Side-chain preferences of a nanobody against a YwqK family antitoxin

A broad face of β-strands poses a problem of fit: a binder must cover exposed aromatic and methionine side chains while accommodating the polar and charged groups among them. The target here, a toxin-antitoxin system YwqK family antitoxin from Ignavibacteriota, presents such a face to a nanobody. All structures and effects described are predictions from a model, and none has been checked by experiment.

Target sequence: MIKLYISIFISILFISCTQKEEEKLSNPLVLKDGLLYSDTLSTIPFTGRNKSRMLDMKIEYDVVEGKKAGDFILYYPNDKIQMTGKMKDNKNVGEWKYYFLDGSIQTTGFYDNDIPTGHWMWYNPDGKVIEEGEYIYGKREGEWKNYDSLGLIEIVRLYKENNLIDSTRVK

Starting nanobody: EVQLVESGGGLVQAGGSLRLFCAASGFNFRLYLMAWLRQAPGKRREWVALILRDGEAYYADSVKDRFTISRDNAKNTVSLQMNSLKPEDTAIYFCARIQPGGKFLWGQGTQVTVSS

Modelled complex:
Amino acid sequence: MIKLYISIFISILFISCTQKEEEKLSNPLVLKDGLLYSDTLSTIPFTGRNKSRMLDMKIEYDVVEGKKAGDFILYYPNDKIQMTGKMKDNKNVGEWKYYFLDGSIQTTGFYDNDIPTGHWMWYNPDGKVIEEGEYIYGKREGEWKNYDSLGLIEIVRLYKENNLIDSTRVK
Amino acid sequence: EVQLVESGGGLVQAGGSLRLFCAASGFNFRLYLMAWLRQAPGKRREWVALILRDGEAYYADSVKDRFTISRDNAKNTVSLQMNSLKPEDTAIYFCARIQPGGKFLWGQGTQVTVSS
Repeated sequence: MIKLYISIFISILFISCTQKEEEKLSNPLVLKDGLLYSDTLSTIPFTGRNKSRMLDMKIEYDVVEGKKAGDFILYYPNDKIQMTGKMKDNKNVGEWKYYFLDGSIQTTGFYDNDIPTGHWMWYNPDGKVIEEGEYIYGKREGEWKNYDSLGLIEIVRLYKENNLIDSTRVK
Repeated sequence: EVQLVESGGGLVQAGGSLRLFCAASGFNFRLYLMAWLRQAPGKRREWVALILRDGEAYYADSVKDRFTISRDNAKNTVSLQMNSLKPEDTAIYFCARIQPGGKFLWGQGTQVTVSS
């Protein structure tokens, strides 16, 4: 009797937990003449936050008058965060962050109107930098460093407009 | 400037195999998620496989265990190995670049026809 009640109680708790996993997703917005709408019949461009699925991945983004503008979040198929950043006028801007499945930082970098720019950093799952360098107008520029598993510089490559000028193995 | 060019399509008997290729140019390939989508006659375009920047792959249930997506960041290529092909796999296959803001860019596609 007691063991049966405990088993039923645990099963009920498990069912309750699984039933609370819901995510209220909307239909994807409709693109019409370069602007996003809530459906095909709408005549006013959408403003608000859309939560939907793209390629089995959950996606959340802000829209202002039919253009992506504000926060953007893409999830792994298992609903853990994959990447986050900001948009303006349908274009990626500012700092973007990419995550491993365990939630640790994988990559950070910057975009200027969808073009990679500024400082980019790659990490291993332990949080150590493994690569870093600069992009200028989408092209590698200056010193690009690769690090070994101990966090020490292993190789330094010098770039100019994506052209490898020199490579020095420090170790 | 940005281009995706698919190739490797053709006619194959059911149970056969094909390997599709996608050559990418004009952008920093390593920074982007890549995918294969397909569109059968009279149907919506549907996703087939997704490959992350580090090579981790995900598949639609209909192709899981039969298809393998891969990428070569040194050669700027994406591949789709298709095994155990079925007539329902008949479609135009598109390689797609997924920009971080959720924008897709895809090529003209390559036809795959699976005869029974």

Residues are numbered sequentially along each chain, without an antibody numbering scheme. Substitutions are always in the binder, and each mutant is compared with its parent, the best design up to that point.

The first mutant combines Arg53 to Phe and Asp54 to Glu in CDR2 with Pro100 to Ala in CDR3. Arg53 lies against target Tyr98 and hydrogen-bonds to Gln106 and Thr107, Asp54 also bonds to Gln106, and Pro100 rests on target Trp96 and Tyr111. Were the binder to take on these substitutions, the predicted result would be improved binding, and the mutant becomes the parent. The pose shifts: Phe53 meets target Tyr76, Phe100 and Gln106, Glu54 has no steady partner, and binder Arg30 loses its salt bridge to target Glu131. Ala100 keeps proline's contacts and adds a backbone hydrogen bond to target Asn92, plausibly through the amide hydrogen that proline lacks. No single change can be credited.

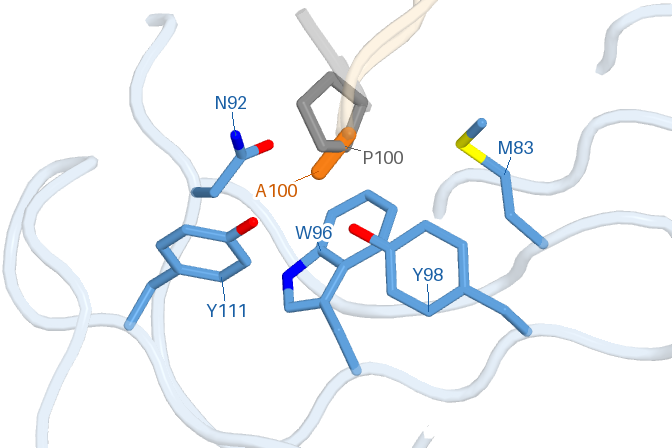
Pro100 to Ala near target Asn92, Trp96 and Tyr111, with the old side chain gray, the new one orange and target residues blue. Here and below, any dashes link polar atoms that lie close in one sampled model; only those that persist from model to model count as bonds in the text.

Tyr58 to Leu in CDR2 is next combined with Ile98 to Tyr and Ala100 to Lys in CDR3. Tyr58 rests on target Pro77, Ile98 only grazes target Met57, Leu74 and Met83, and Ala100 sits against target Trp96 and Tyr111. There is reason to expect that this set makes binding much weaker. No reliable pose emerges. Crowding by the larger CDR3 residues and loss of the ring at 58 are both possible causes.

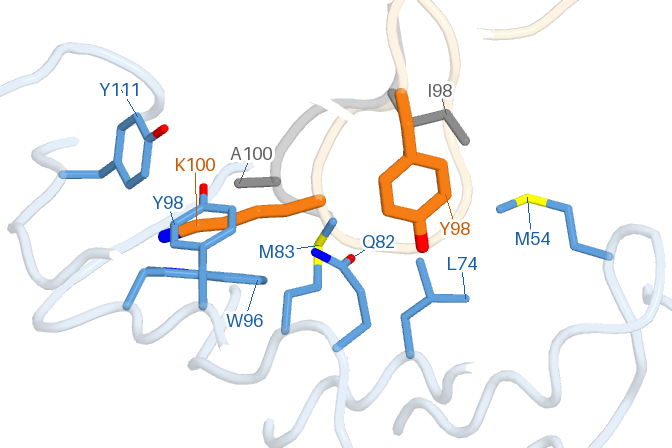
Ala100 to Lys and Ile98 to Tyr, overlaid on the parent's pose near target Leu74, Met83, Trp96 and Tyr111.

Another mutant carries Leu31 to Lys in CDR1 with Leu52 to Ser and Tyr58 to Phe in CDR2. Leu31 contacts target Gln106 and Trp122, Leu52 contacts target Tyr76 and Leu101, and Tyr58 touches target Pro77. Following these substitutions, the modelled complex is more stable, and all three are carried forward. Lys31 stays on Trp122 and forms a salt bridge with target Glu131. Ser52 retains Leu101, while Phe58 spreads across target Tyr76, Pro77, Asn78 and Leu101. Binder Glu54 now engages target Phe100 and Leu101, bonding to the latter's backbone. The new charge pair and closer CDR2 packing may both contribute.

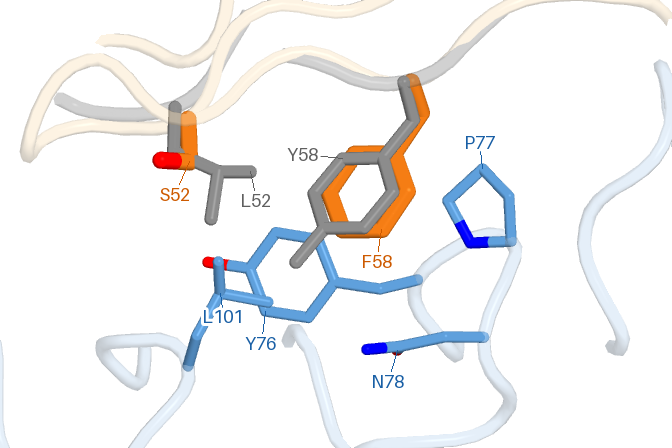
Tyr58 to Phe and Leu52 to Ser near target Tyr76, Pro77, Asn78 and Leu101, with the old binder overlaid on the new pose.

Lys103 to Arg alters a CDR3 residue that forms a salt bridge with target Asp114. Predicted binding by this mutant resembles that of the parent, which is retained. Arginine keeps the bridge and adds a hydrogen bond to the backbone of target Asn90, so either cation appears to serve.

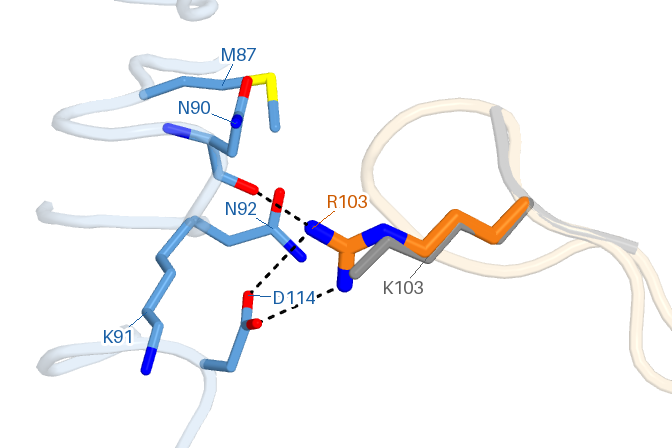
Lys103 to Arg beside target Asn90 and Asp114.

Lys31 to Leu is then joined by Gly101 to Ala and Gly102 to Glu in CDR3. Lys31 contacts target Trp122 and Glu131, and both glycines skim the target near Phe72 and Met83. The calculation for this mutant gives much weaker binding. It has no dependable pose. The salt bridge at 31 is forfeited, but earlier parents managed with leucine there, which casts suspicion on the glycine replacements.

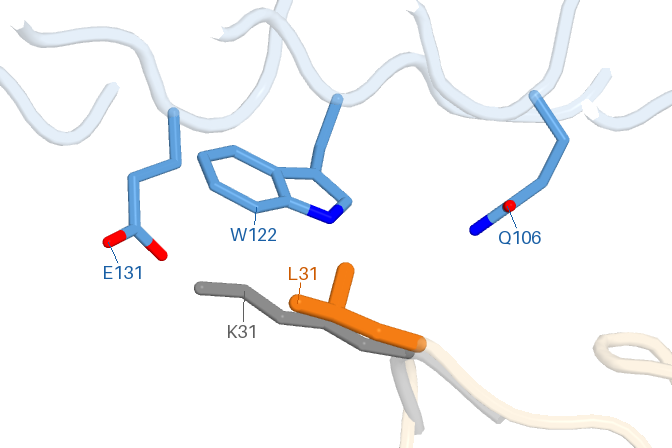
Lys31 to Leu, overlaid on the parent's pose near target Gln106, Trp122 and Glu131.

A further mutant has Lys31 to Arg, Phe53 to Arg and Glu54 to Asp. In the parent, Lys31 pairs with target Glu131, Phe53 lies against target Tyr98, Tyr99, Phe100 and Gln106, and Glu54 meets target Phe100 and Leu101. Were the binder to adopt this set, a large loss of binding would be expected. Arg31 and Asp54 make only glancing contact, binder Ser52 leaves Leu101, and Arg53 holds only Gln106. Lost packing against the aromatic patch is a plausible cause.

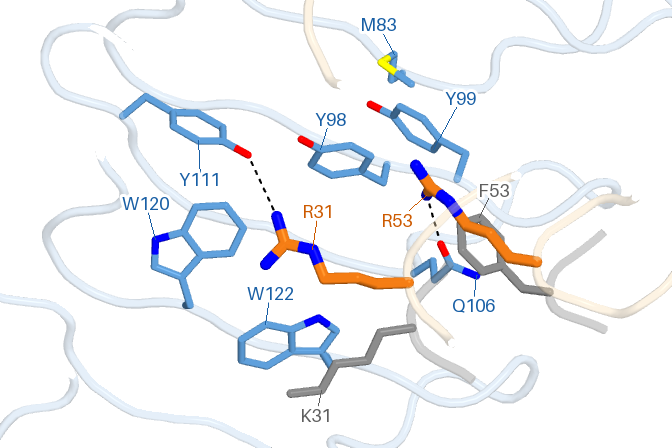
Phe53 to Arg and Lys31 to Arg near target Tyr98, Tyr99, Gln106 and Trp122.

Gly101 to Leu, made alone, replaces a residue that lightly brushes target Lys68, Phe72, Met83, Asn92 and Trp96. There is reason to expect far weaker binding from this substitution. The model cannot place the mutant with confidence. Leucine should suit such largely hydrophobic neighbors, so the likely obstacle is lack of room or a backbone shape that needs glycine.

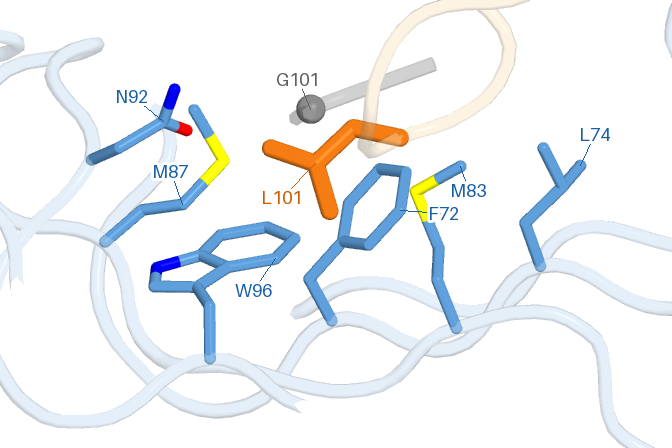
Gly101 to Leu, overlaid on the parent's pose among target Phe72, Met83, Asn92 and Trp96.

Phe53 to Tyr, Phe58 to Leu and Gly101 to Glu together alter the ring beside target Tyr98 and Phe100, the ring on target Pro77, and the glycine near target Trp96. Following these changes, the predicted complex is much less stable. No pose is well supported. A charge at 101 could suffice to explain this, although the other substitutions cannot be cleared.

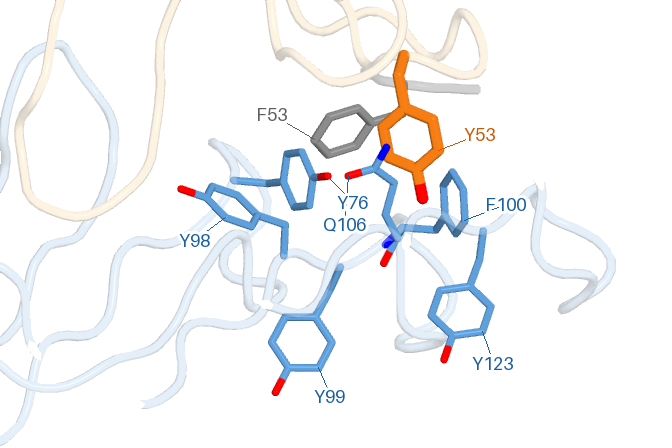
Phe53 to Tyr, overlaid on the parent's pose near target Tyr98, Tyr99, Phe100 and Gln106.

Phe53 to Tyr is also combined with Lys31 to Arg and Glu54 to Asp, at the positions facing target Phe100, Glu131 and Leu101, respectively. Modelled binding by this mutant is about level with that of the parent, which stays in place. Arg31 keeps the salt bridge and Tyr53 lies against Phe100 and target Gln106, although Asp54 and Ser52 lose Leu101. The mutant differs from the earlier Arg31, Arg53, Asp54 combination only at 53, which suggests that an aromatic ring there matters.

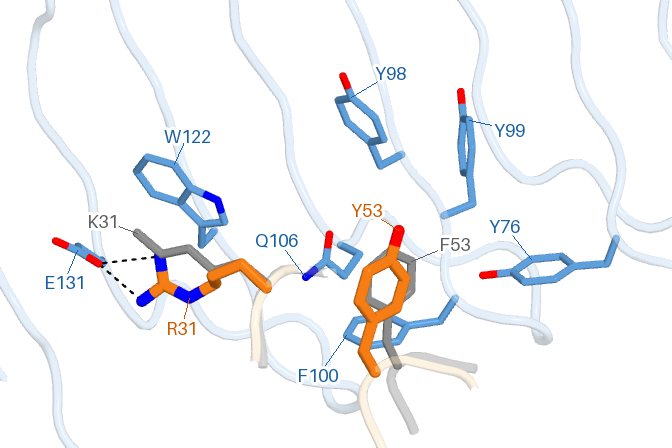
Phe53 to Tyr and Lys31 to Arg near target Phe100, Gln106, Trp122 and Glu131.

Leu33 to Val shortens a CDR1 side chain that rests on target Tyr76 and Gln82. Tighter binding is computed for this mutant, and it becomes the parent. Valine keeps both partners, and binder Leu50 gains contact with target Pro77. The smaller residue may let the neighboring surface settle closer.

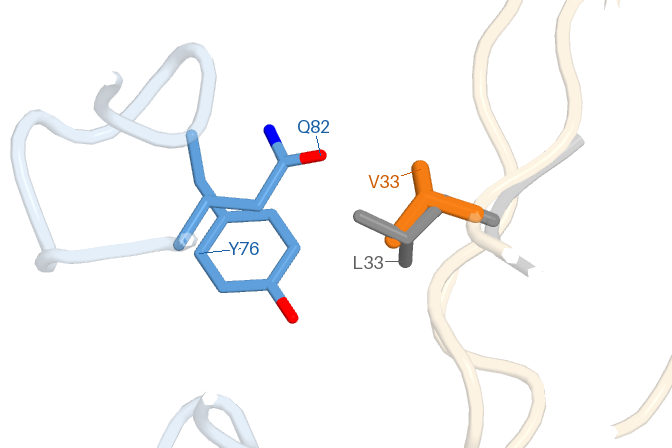
Leu33 to Val against target Tyr76 and Gln82.

Phe58 to Ser removes the ring that now covers target Pro77, Asn78 and Leu101. Were the binder to take on this substitution, the predicted result would be a large loss of binding. Serine scarcely reaches the loops, binder Leu50 leaves target Met57 and Pro77, and binder Val33 leaves target Gln82. The ring thus appears to support its neighbors' packing as well as its own.

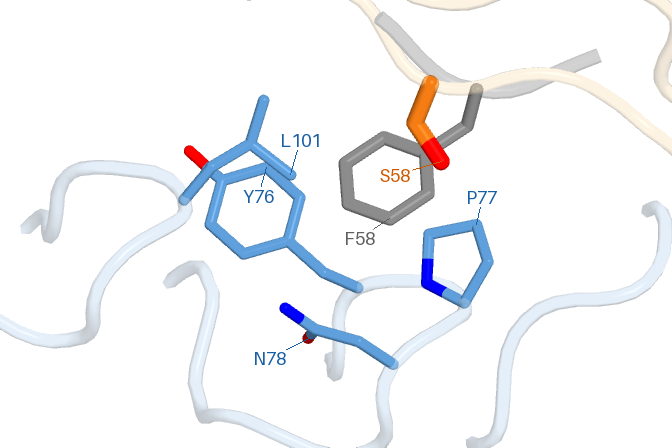
Phe58 to Ser near target Tyr76, Pro77, Asn78 and Leu101.

Lys31 to Arg, Phe53 to Ser and Gly102 to Asn change the partner of target Glu131, the ring beside target Tyr98 and Phe100, and a glycine close to target Phe72. There is reason to expect that they make binding much weaker. Arg31 preserves the salt bridge and Asn102 reaches target Ile59 and Phe72, but Ser53 keeps only a hydrogen bond to target Gln106. Loss of the ring again fits the result, though Asn102 may share responsibility.

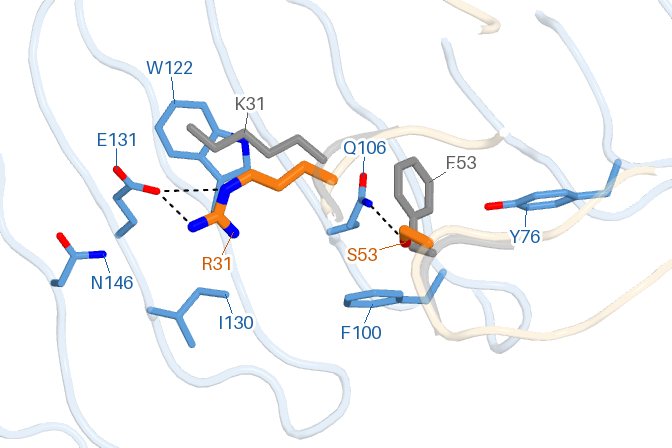
Lys31 to Arg and Phe53 to Ser near target Phe100, Gln106, Trp122 and Glu131.

Lys31 to Val, Glu54 to Ser and Gly101 to Asp affect the contacts with target Trp122 and Glu131, the backbone bond to target Leu101, and the close approach to target Phe72 and Trp96. Following these substitutions, the computed complex is far less stable. Its pose is uncertain. The result agrees with the other replacements of Gly101, but the missing charge at 31 may also count.

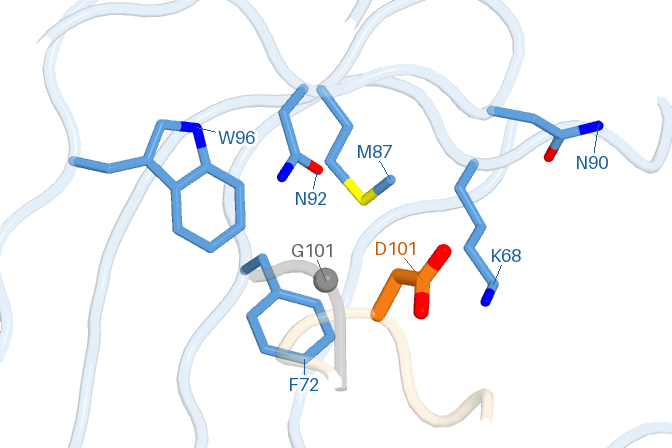
Gly101 to Asp among target Lys68, Phe72, Met87, Asn92 and Trp96.

Val33 to Arg places a long, charged side chain where valine meets target Tyr76 and Gln82. Predicted binding by this mutant trails the parent's by a wide margin. No credible pose is found. Since valine is favored even over leucine, arginine is probably too large, and its charge may be costly to bury.

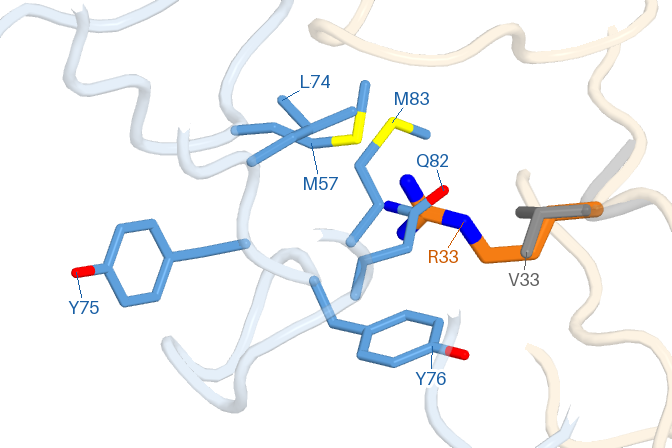
Val33 to Arg, overlaid on the parent's pose near target Leu74, Tyr76, Gln82 and Met83.

Ser52 to Asn, Phe58 to Glu and Gly101 to Thr replace a residue touching target Leu101, the ring on target Pro77, and the glycine near target Trp96. The computed outcome is much weaker binding. The mutant has no settled pose. Positions 58 and 101 have each proved sensitive alone, so little can be inferred about Asn52.

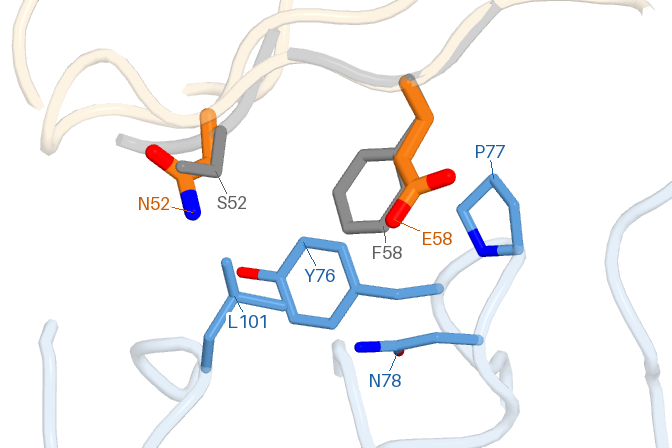
Phe58 to Glu and Ser52 to Asn, overlaid on the parent's pose near target Pro77, Asn78 and Leu101.

The best design overall is the Leu33 to Val mutant, which also carries Lys31, Ser52, Phe53, Glu54, Phe58 and Ala100. Its interface is modelled with confidence, and its predicted binding is far better than that of the starting nanobody.

Final sequence: EVQLVESGGGLVQAGGSLRLFCAASGFNFRKYVMAWLRQAPGKRREWVALISFEGEAFYADSVKDRFTISRDNAKNTVSLQMNSLKPEDTAIYFCARIQAGGKFLWGQGTQVTVSS

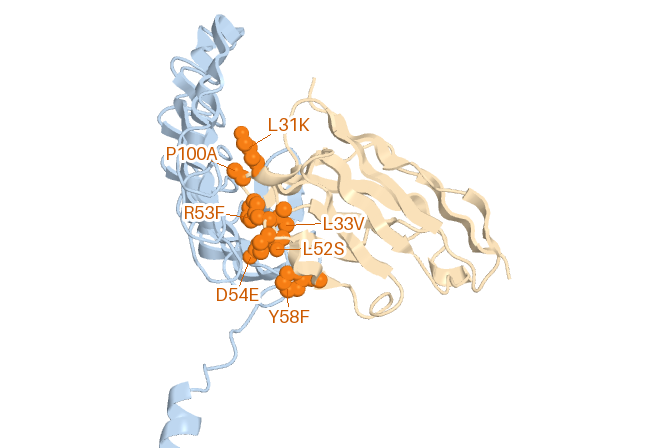
The whole final complex, with the target pale blue, the binder pale orange and side chains that differ from the start as orange spheres.

The predictions favor aromatic rings at binder position 53, against target Phe100 and Gln106, and at 58, over target Pro77 and Leu101. They favor a compact hydrophobic residue at 33 and glycine at 101. Lysine or arginine suits both 31 and 103, opposite target Glu131 and Asp114. Ser52, Glu54, Ala100 and Gly102 belong to the preferred design, although none was varied alone, and binder Trp47, Leu50 and Phe104 supply packing around target Leu55 and Met57. The changes to avoid are loss of either ring, a long charged residue at 33, and any side chain at 101, where every mutant tried, singly or in combination, is predicted to bind far more weakly.